# Substitutions in a minibinder against a PilZ domain-containing protein

The target is a PilZ domain-containing protein from Vulgatibacter.

Target sequence: MEAGFPVSLRAEGHTLVRIARNLSMTGLLVDGVEAAPGARFVAELRLPDEQRTLSITCEVLGTVRHDGTRALHFLDLDWDDMFALARFLAPRLG

Starting binder sequence: SEYEEFKEKAKSIVVEKLEKKDFKAVIEALEELFNMAKENGLLRGFEMMLRDLEMEIMSKIKSADKEEKERLEQLLELIEAIYKRMRKWEKANQ

Predicted complex (target, then binder):
Amino acid sequence: MEAGFPVSLRAEGHTLVRIARNLSMTGLLVDGVEAAPGARFVAELRLPDEQRTLSITCEVLGTVRHDGTRALHFLDLDWDDMFALARFLAPRLG
Amino acid sequence: SEYEEFKEKAKSIVVEKLEKKDFKAVIEALEELFNMAKENGLLRGFEMMLRDLEMEIMSKIKSADKEEKERLEQLLELIEAIYKRMRKWEKANQ
Repeated sequence: MEAGFPVSLRAEGHTLVRIARNLSMTGLLVDGVEAAPGARFVAELRLPDEQRTLSITCEVLGTVRHDGTRALHFLDLDWDDMFALARFLAPRLG
Repeated sequence: SEYEEFKEKAKSIVVEKLEKKDFKAVIEALEELFNMAKENGLLRGFEMMLRDLEMEIMSKIKSADKEEKERLEQLLELIEAIYKRMRKWEKANQ
């Protein structure tokens, strides 16, 4: 799913606010994350239609992509968050 | 077996909604069926249903238009996320 919404990335004592460019069940692409591959963040995703904030541990994959985004892979989705994310990604948009 | 019985009933419910292209209803049914399976010790039957559902979805993608294909691919991503979570849960509880 293409996306353009803010996400908070929390790591040891600081928080980054970035724009998610793409969101899926396995991860997201964000702009301008400077971290080594394997670095971990807790991504806080506010799902507007669900009025719900997800807090998901992510791991940085690879290096910065050609379009300036960075891939973050979800490590731990609990069952409720998984289904909430799924409902957000595939709504009946009519 | 009770797993096979659950699988067939669950698949019937989900496939009916999938045939109507009601993707939100598919996701809602999966969540309801997951919770029922968890409460009744039938998660193996739920997993078996997901394997059948994945094959159904892959078959439908071959003839789907752009919009339907995108939503079917999102469902496959959900199924894979569920599998990963189930395998992780099994390892943690071995």

All structures and changes in binding described here are computational predictions, and none has been confirmed by measurement.

## Positions on binder helices 2 and 4

The first variant, E77D in helix 4, leaves predicted binding about the same. The shorter Asp77 keeps the negative charge and rests against target Met25. The starting binder cannot be placed reliably on the target, so there are no earlier contacts to compare. It remains the parent sequence, on which the next variant is built.

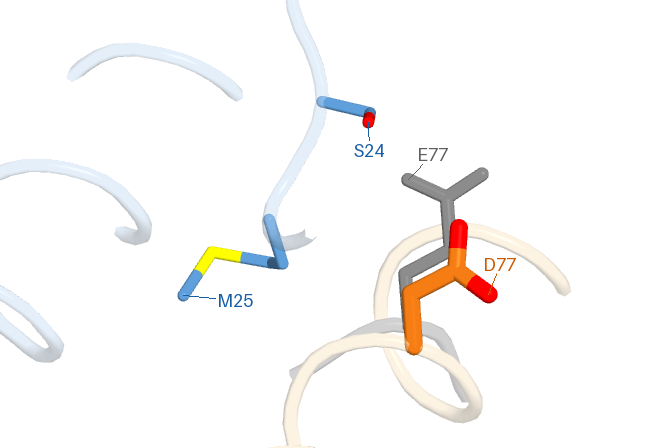
E77D beside target Ser24 and Met25, with the old side chain in gray, the new one in orange and target residues in blue. Each close-up shows one of several predicted models, with close polar atoms joined by dashes; some don't hold up in repeat predictions, and the text doesn't count them.

A25G, in helix 2, also has a neutral predicted effect. Glycine removes a methyl group and makes no consistent contact with the target. The substitution is not kept.

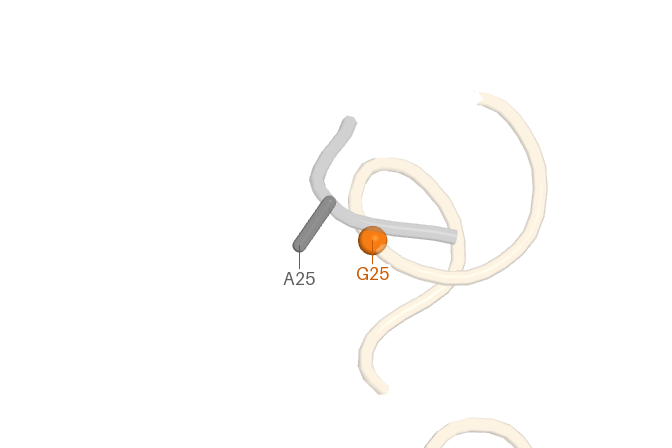
A25G, with no target residue close enough to be drawn.

With I27E, further along helix 2, predicted binding is weaker. Neither this variant nor the parent sequence has a reliable binding mode, so contacts cannot explain the result. Trading a hydrophobic side chain for a charged one may spoil a surface needed for folding or binding. Ile27 stays.

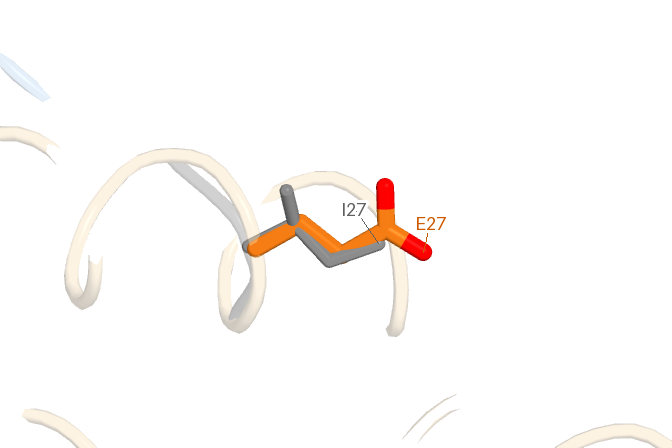
I27E, with the old binder laid onto the new pose and no target residue near enough to draw.

K24L, also in helix 2, is predicted to stabilize the complex. The binder now takes up a defined position, with Leu24 against target Arg87. Lysine may have repelled that arginine, whereas leucine can lie along the nonpolar part of its side chain. K24L joins the parent sequence.

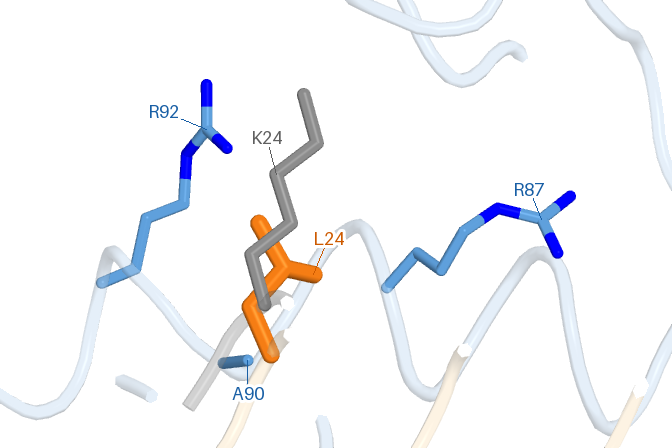
K24L with target Arg87, Ala90 and Arg92.

## Around target Met25, Trp79 and Met82

A81V, in helix 4, makes little difference to predicted binding. Valine is bulkier than alanine but meets the same target residue, Met82. Binder Glu77 gains a hydrogen bond to target Thr26, while binder Arg85 loses contact with target Asp78, and these changes may offset each other. Valine is not adopted.

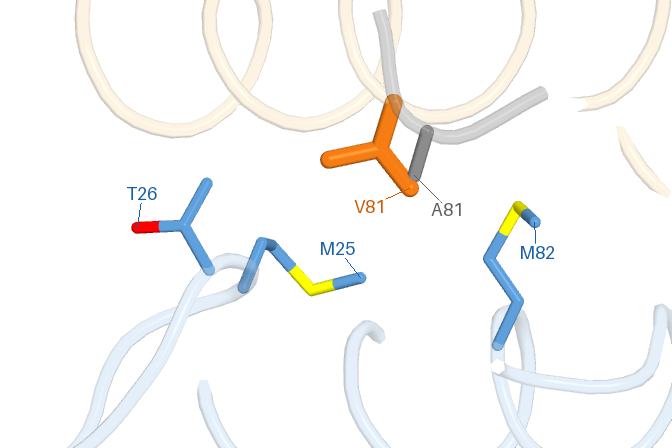
A81V with target Met25, Thr26 and Met82.

Adding a hydroxyl in helix 2 through F34Y leaves the predicted stability of the complex much as it was. Phe34 touches target Trp79 and Phe83, whereas Tyr34 keeps only Trp79. Perhaps in compensation, binder Leu78 reaches target Phe83, and binder Glu77 forms a hydrogen bond to the backbone of target Met25. The parent sequence is unchanged.

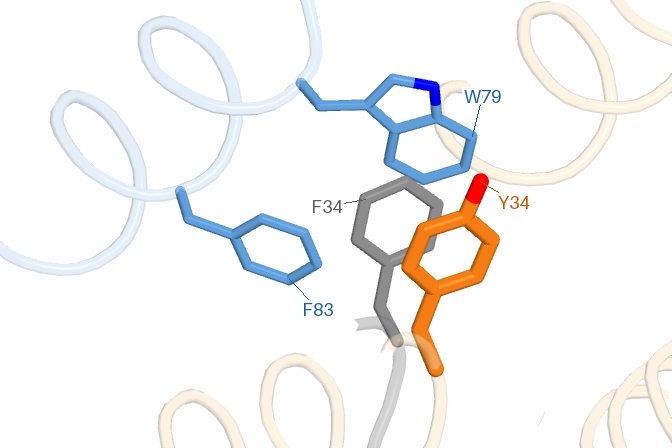
F34Y with target Trp79 and Phe83.

The next variant carries A81P, and predicted binding is much stronger. Ala81 lay against target Met82, but Pro81 sits on target Met25. Binder Phe23 now reaches target Leu93, and binder Ile27 reaches target Arg87. Binder Gln74 leaves target Leu89 and forms a hydrogen bond to the backbone of target Gly94. Binder Glu77 and Leu78 lose their contacts with target Met25 and Met82, respectively.

Proline lacks a backbone amide hydrogen and often bends a helix. Such widespread changes suggest that it adjusts how both helices sit on the target. A81P is carried forward.

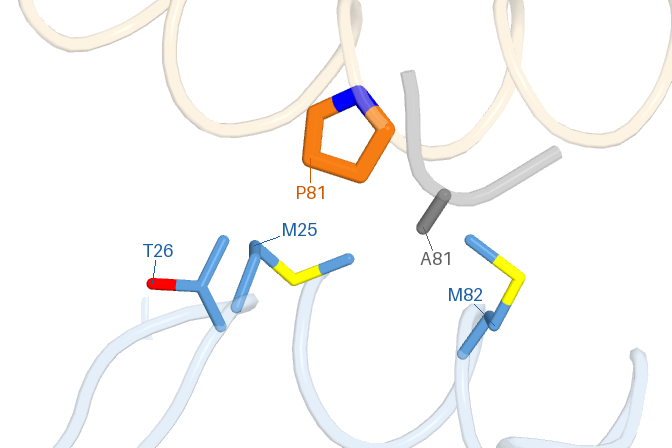
A81P with target Met25, Thr26 and Met82.

## Along the target helix and its flanking loops

Together, L24F and L30F in helix 2 and L78V in helix 4 have a large negative predicted effect. Like the leucines they replace, Phe24 contacts target Arg87 and Pro91, and Phe30 only grazes target Phe83. Binder Leu78 was nestled among target Met25, Leu89, Ala90 and Leu93, but Val78 reaches only Met25 and Ala86.

The shorter valine probably underfills this hydrophobic patch, although no variant isolates it. A new contact between binder Ile27 and target Ala90 does not rescue the combination, which is dropped.

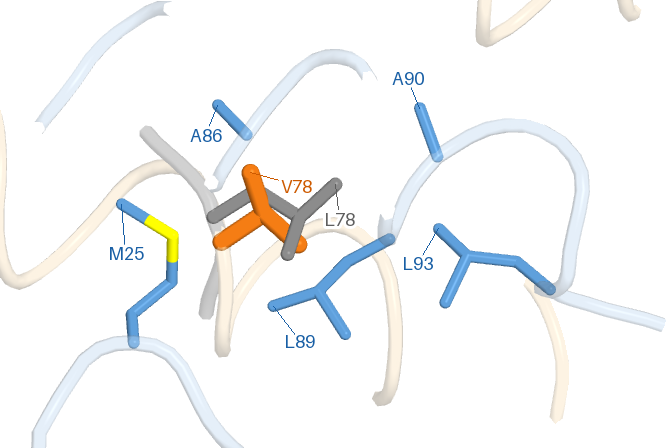
L78V with target Met25, Ala86, Leu89, Ala90 and Leu93.

Combining R71K, L75F and R85K, all in helix 4, makes predicted binding stronger. Lys71, like arginine, only brushes target Leu93 and Gly94. Lys85 preserves arginine's hydrogen bond to the backbone of target Leu77 and its packing against target Asp78, Trp79 and Met82. Phe75 rests on target Leu93, which Leu75 scarcely reached, and binder Phe23 gains contact with target Ala90.

The ring's greater reach at position 75 is a plausible cause, but its share cannot be separated from those of the lysines. All three substitutions enter the parent sequence.

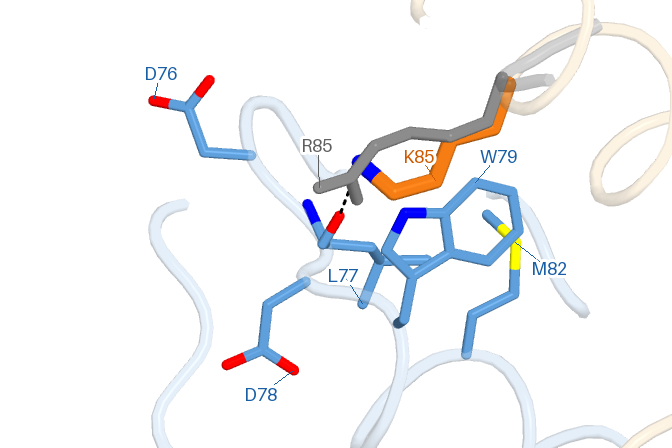
R85K with target Asp76, Leu77, Asp78, Trp79 and Met82.

## Binder helix 2 opposite target Phe83

In this new background, F34Y again has no clear effect on predicted binding. Tyr34 retains phenylalanine's packing against target Trp79 and Phe83 and adds a hydrogen bond to Trp79. Binder Leu78 gains target Ala86 and binder Ile82 gains target Trp79, while binder Phe23 loses target Ala90. An interface hydrogen bond replaces bonds to water, which may be why this one brings no net benefit. Phe34 stays.

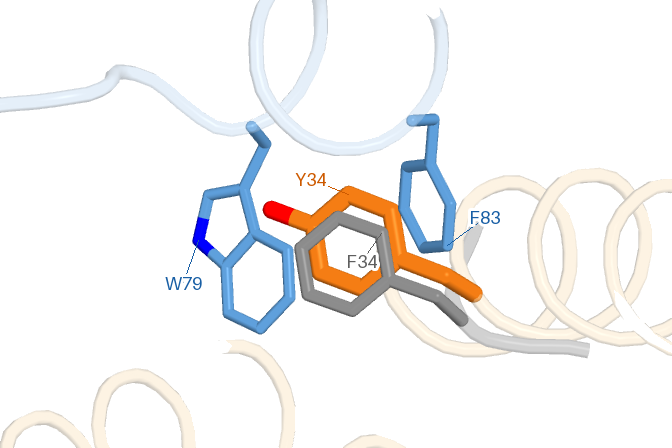
F34Y beside target Trp79 and Phe83.

I27M is predicted neither to stabilize nor to destabilize the complex. Ile27 contacts target Ala86 and Arg87, and the more flexible methionine contacts Phe83 and Ala86. This looks like an even exchange of packing, and the parent sequence keeps isoleucine.

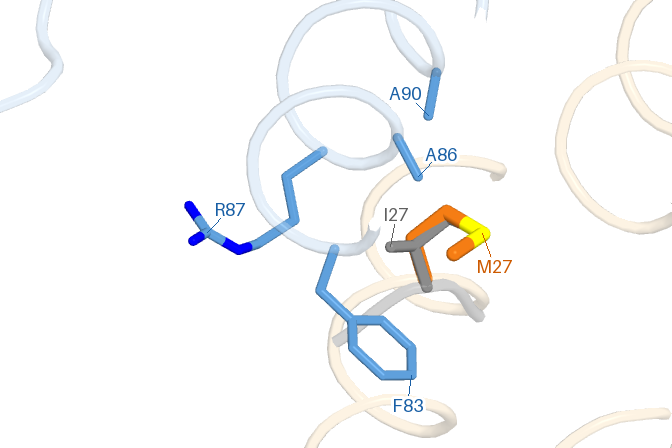
I27M with target Phe83, Ala86, Arg87 and Ala90.

With L30F alone, predicted binding holds steady. The ring only skims target Phe83, as leucine does. Elsewhere, binder Leu78 picks up target Ala86 and binder Phe23 loses target Ala90. L30F is not kept, but its neutrality here suggests that the earlier loss with L24F, L30F and L78V owed more to the other two substitutions.

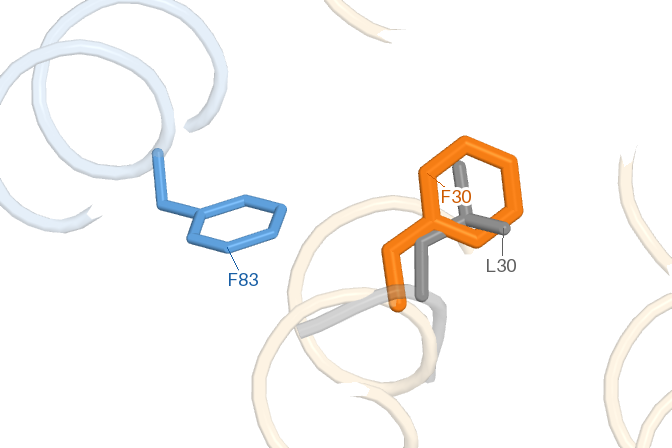
L30F with target Phe83.

## The loops at either end of the target helix

A variant with F23Y and N35K in helix 2 and Q74K in helix 4 shows essentially unchanged predicted binding. Tyr23 keeps target Leu93 but loses Ala90, and binder position 35 has no lasting target contact with either side chain. Lys74 still lies against target Leu93, while its hydrogen bond moves from the backbone of target Gly94 to that of Leu93. This loop appears to accept either long polar side chain. None of the three is retained.

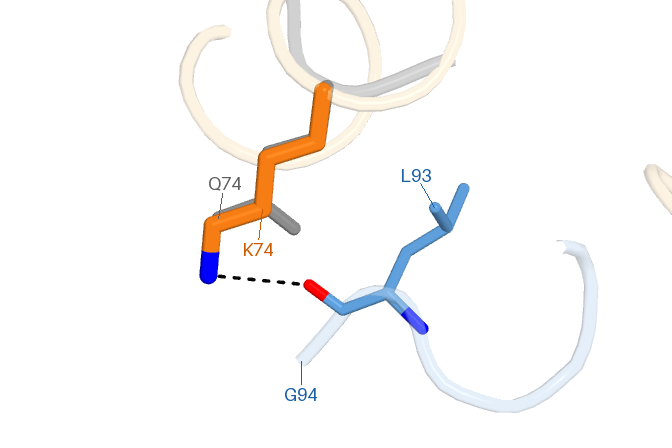
Q74K with target Leu93 and Gly94.

K85I, in helix 4, is predicted to destabilize the complex. Ile85 touches target Leu77, Trp79 and Met82, but loses lysine's hydrogen bond to the Leu77 backbone and its contact with target Asp78. Binder Leu24 also loses target Pro91, and binder Ile82 loses target Phe83.

Both arginine and lysine donate that hydrogen bond and put a positive charge near the aspartate, so the site probably prefers a long side chain with a basic tip. Lys85 stays.

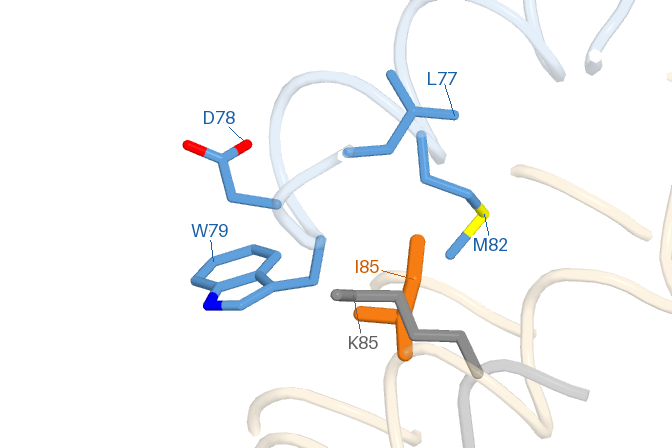
K85I with target Leu77, Asp78, Trp79 and Met82.

## The hydrophobic center and its edges

For F34Y, L78W and K85Q together, predicted binding is much weaker. The binder no longer has a dependable placement, so its new contacts cannot be read. F34Y was neutral alone, which points toward the other substitutions. Tryptophan may be too large for the patch that binder Leu78 fills, and glutamine removes the positive charge near target Asp78. Neither is tested alone, and the variant is set aside.

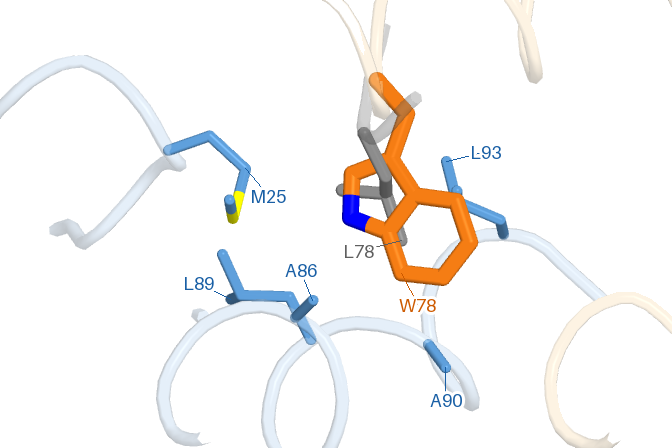
L78W with target Met25, Ala86, Leu89, Ala90 and Leu93.

Reversing a charge in helix 4 with E77R has a neutral predicted effect. Glu77 makes only glancing contact with target Met25, and Arg77 has no persistent target partner. The position seems peripheral, in keeping with the neutral E77D, and the parent sequence retains glutamate.

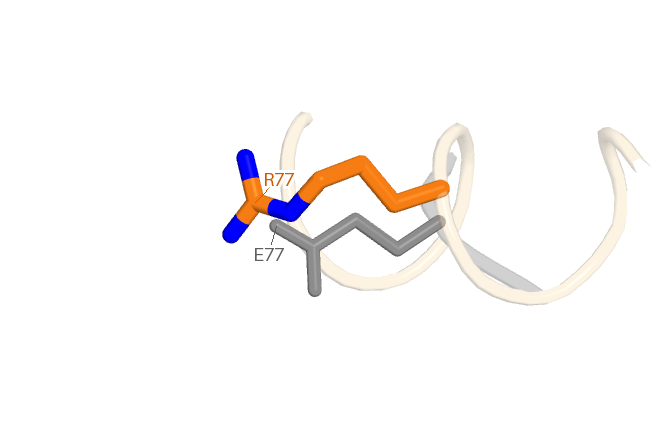
E77R, with no target residue close enough to be drawn.

L30I, in helix 2, leaves predicted binding about level. Ile30 packs against target Phe83, which Leu30 hardly reaches, but the closer contact brings no evident gain. Leucine, phenylalanine and isoleucine all appear acceptable here, and Leu30 is kept.

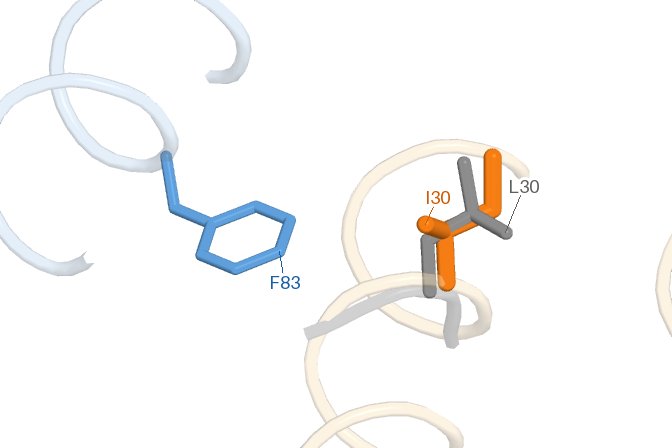
L30I with target Phe83.

The combination of F34A in helix 2 with F75N and I82V in helix 4 is predicted to destabilize the complex greatly. In the parent sequence, Phe34 covers target Trp79 and Phe83, Phe75 covers target Leu93, and Ile82 meets target Met82 and Phe83. The variant has no reliable binding mode to compare. Each substitution removes nonpolar surface, so lost packing is a likely cause, though no single change can be blamed. The variant is discarded.

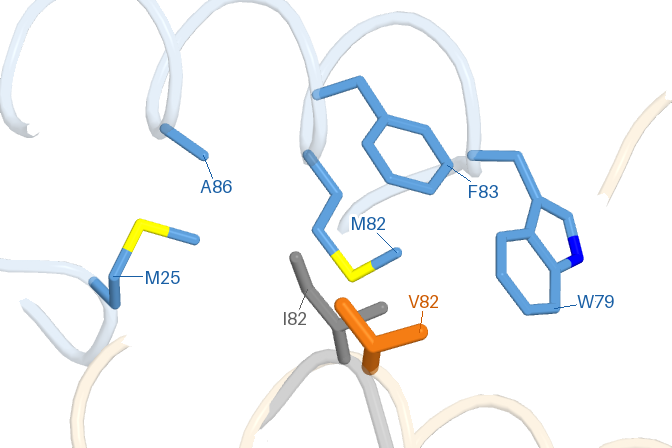
I82V with target Met25, Trp79, Met82, Phe83 and Ala86.

## The whole interface

The best design carries K24L, R71K, L75F, A81P and R85K. Its predicted binding is much stronger than that of the starting binder, and its interface is modelled with confidence.

Final binder sequence: SEYEEFKEKAKSIVVEKLEKKDFLAVIEALEELFNMAKENGLLRGFEMMLRDLEMEIMSKIKSADKEEKEKLEQFLELIEPIYKKMRKWEKANQ

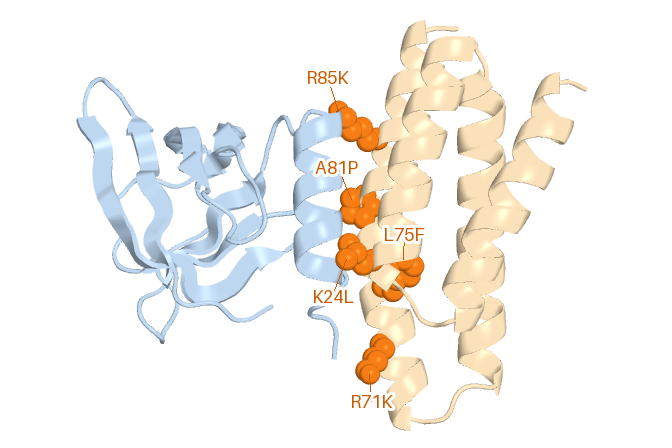
The whole final complex, with the target in pale blue, the binder in pale orange and the side chains that differ from the start as orange spheres.

The predictions favor a hydrophobic face spread across two binder helices. On helix 4, Leu78 fits among target Met25, Leu89, Ala90 and Leu93, and proline at 81, against target Met25, does better than alanine or valine. Binder Phe75 covers target Leu93, binder Ile82 meets target Met82 and Phe83, and binder Met86 meets target Trp79.

On helix 2, the favored side chains are an aromatic ring at 23 for target Leu93, leucine at 24 for target Arg87 and Pro91, a nonpolar residue at 27 for target Ala86, and an aromatic ring at 34 for target Trp79 and Phe83.

Polar contacts complete the modelled interface. The predictions favor a long, basic hydrogen-bond donor at binder position 85 for the backbone of target Leu77, and accept glutamine or lysine at 74 for the loop ending in target Gly94. Binder Glu31 packs against target Phe83 and forms a salt bridge with target Arg87, though it also lies near the like-charged target Asp80 and was never varied.

The changes to avoid, by these predictions, are lysine at binder position 24, glutamate at 27 and isoleucine at 85. Resizing binder Leu78 or stripping nonpolar bulk from positions 34, 75 and 82 also looks unfavorable, although that evidence comes only from combined substitutions.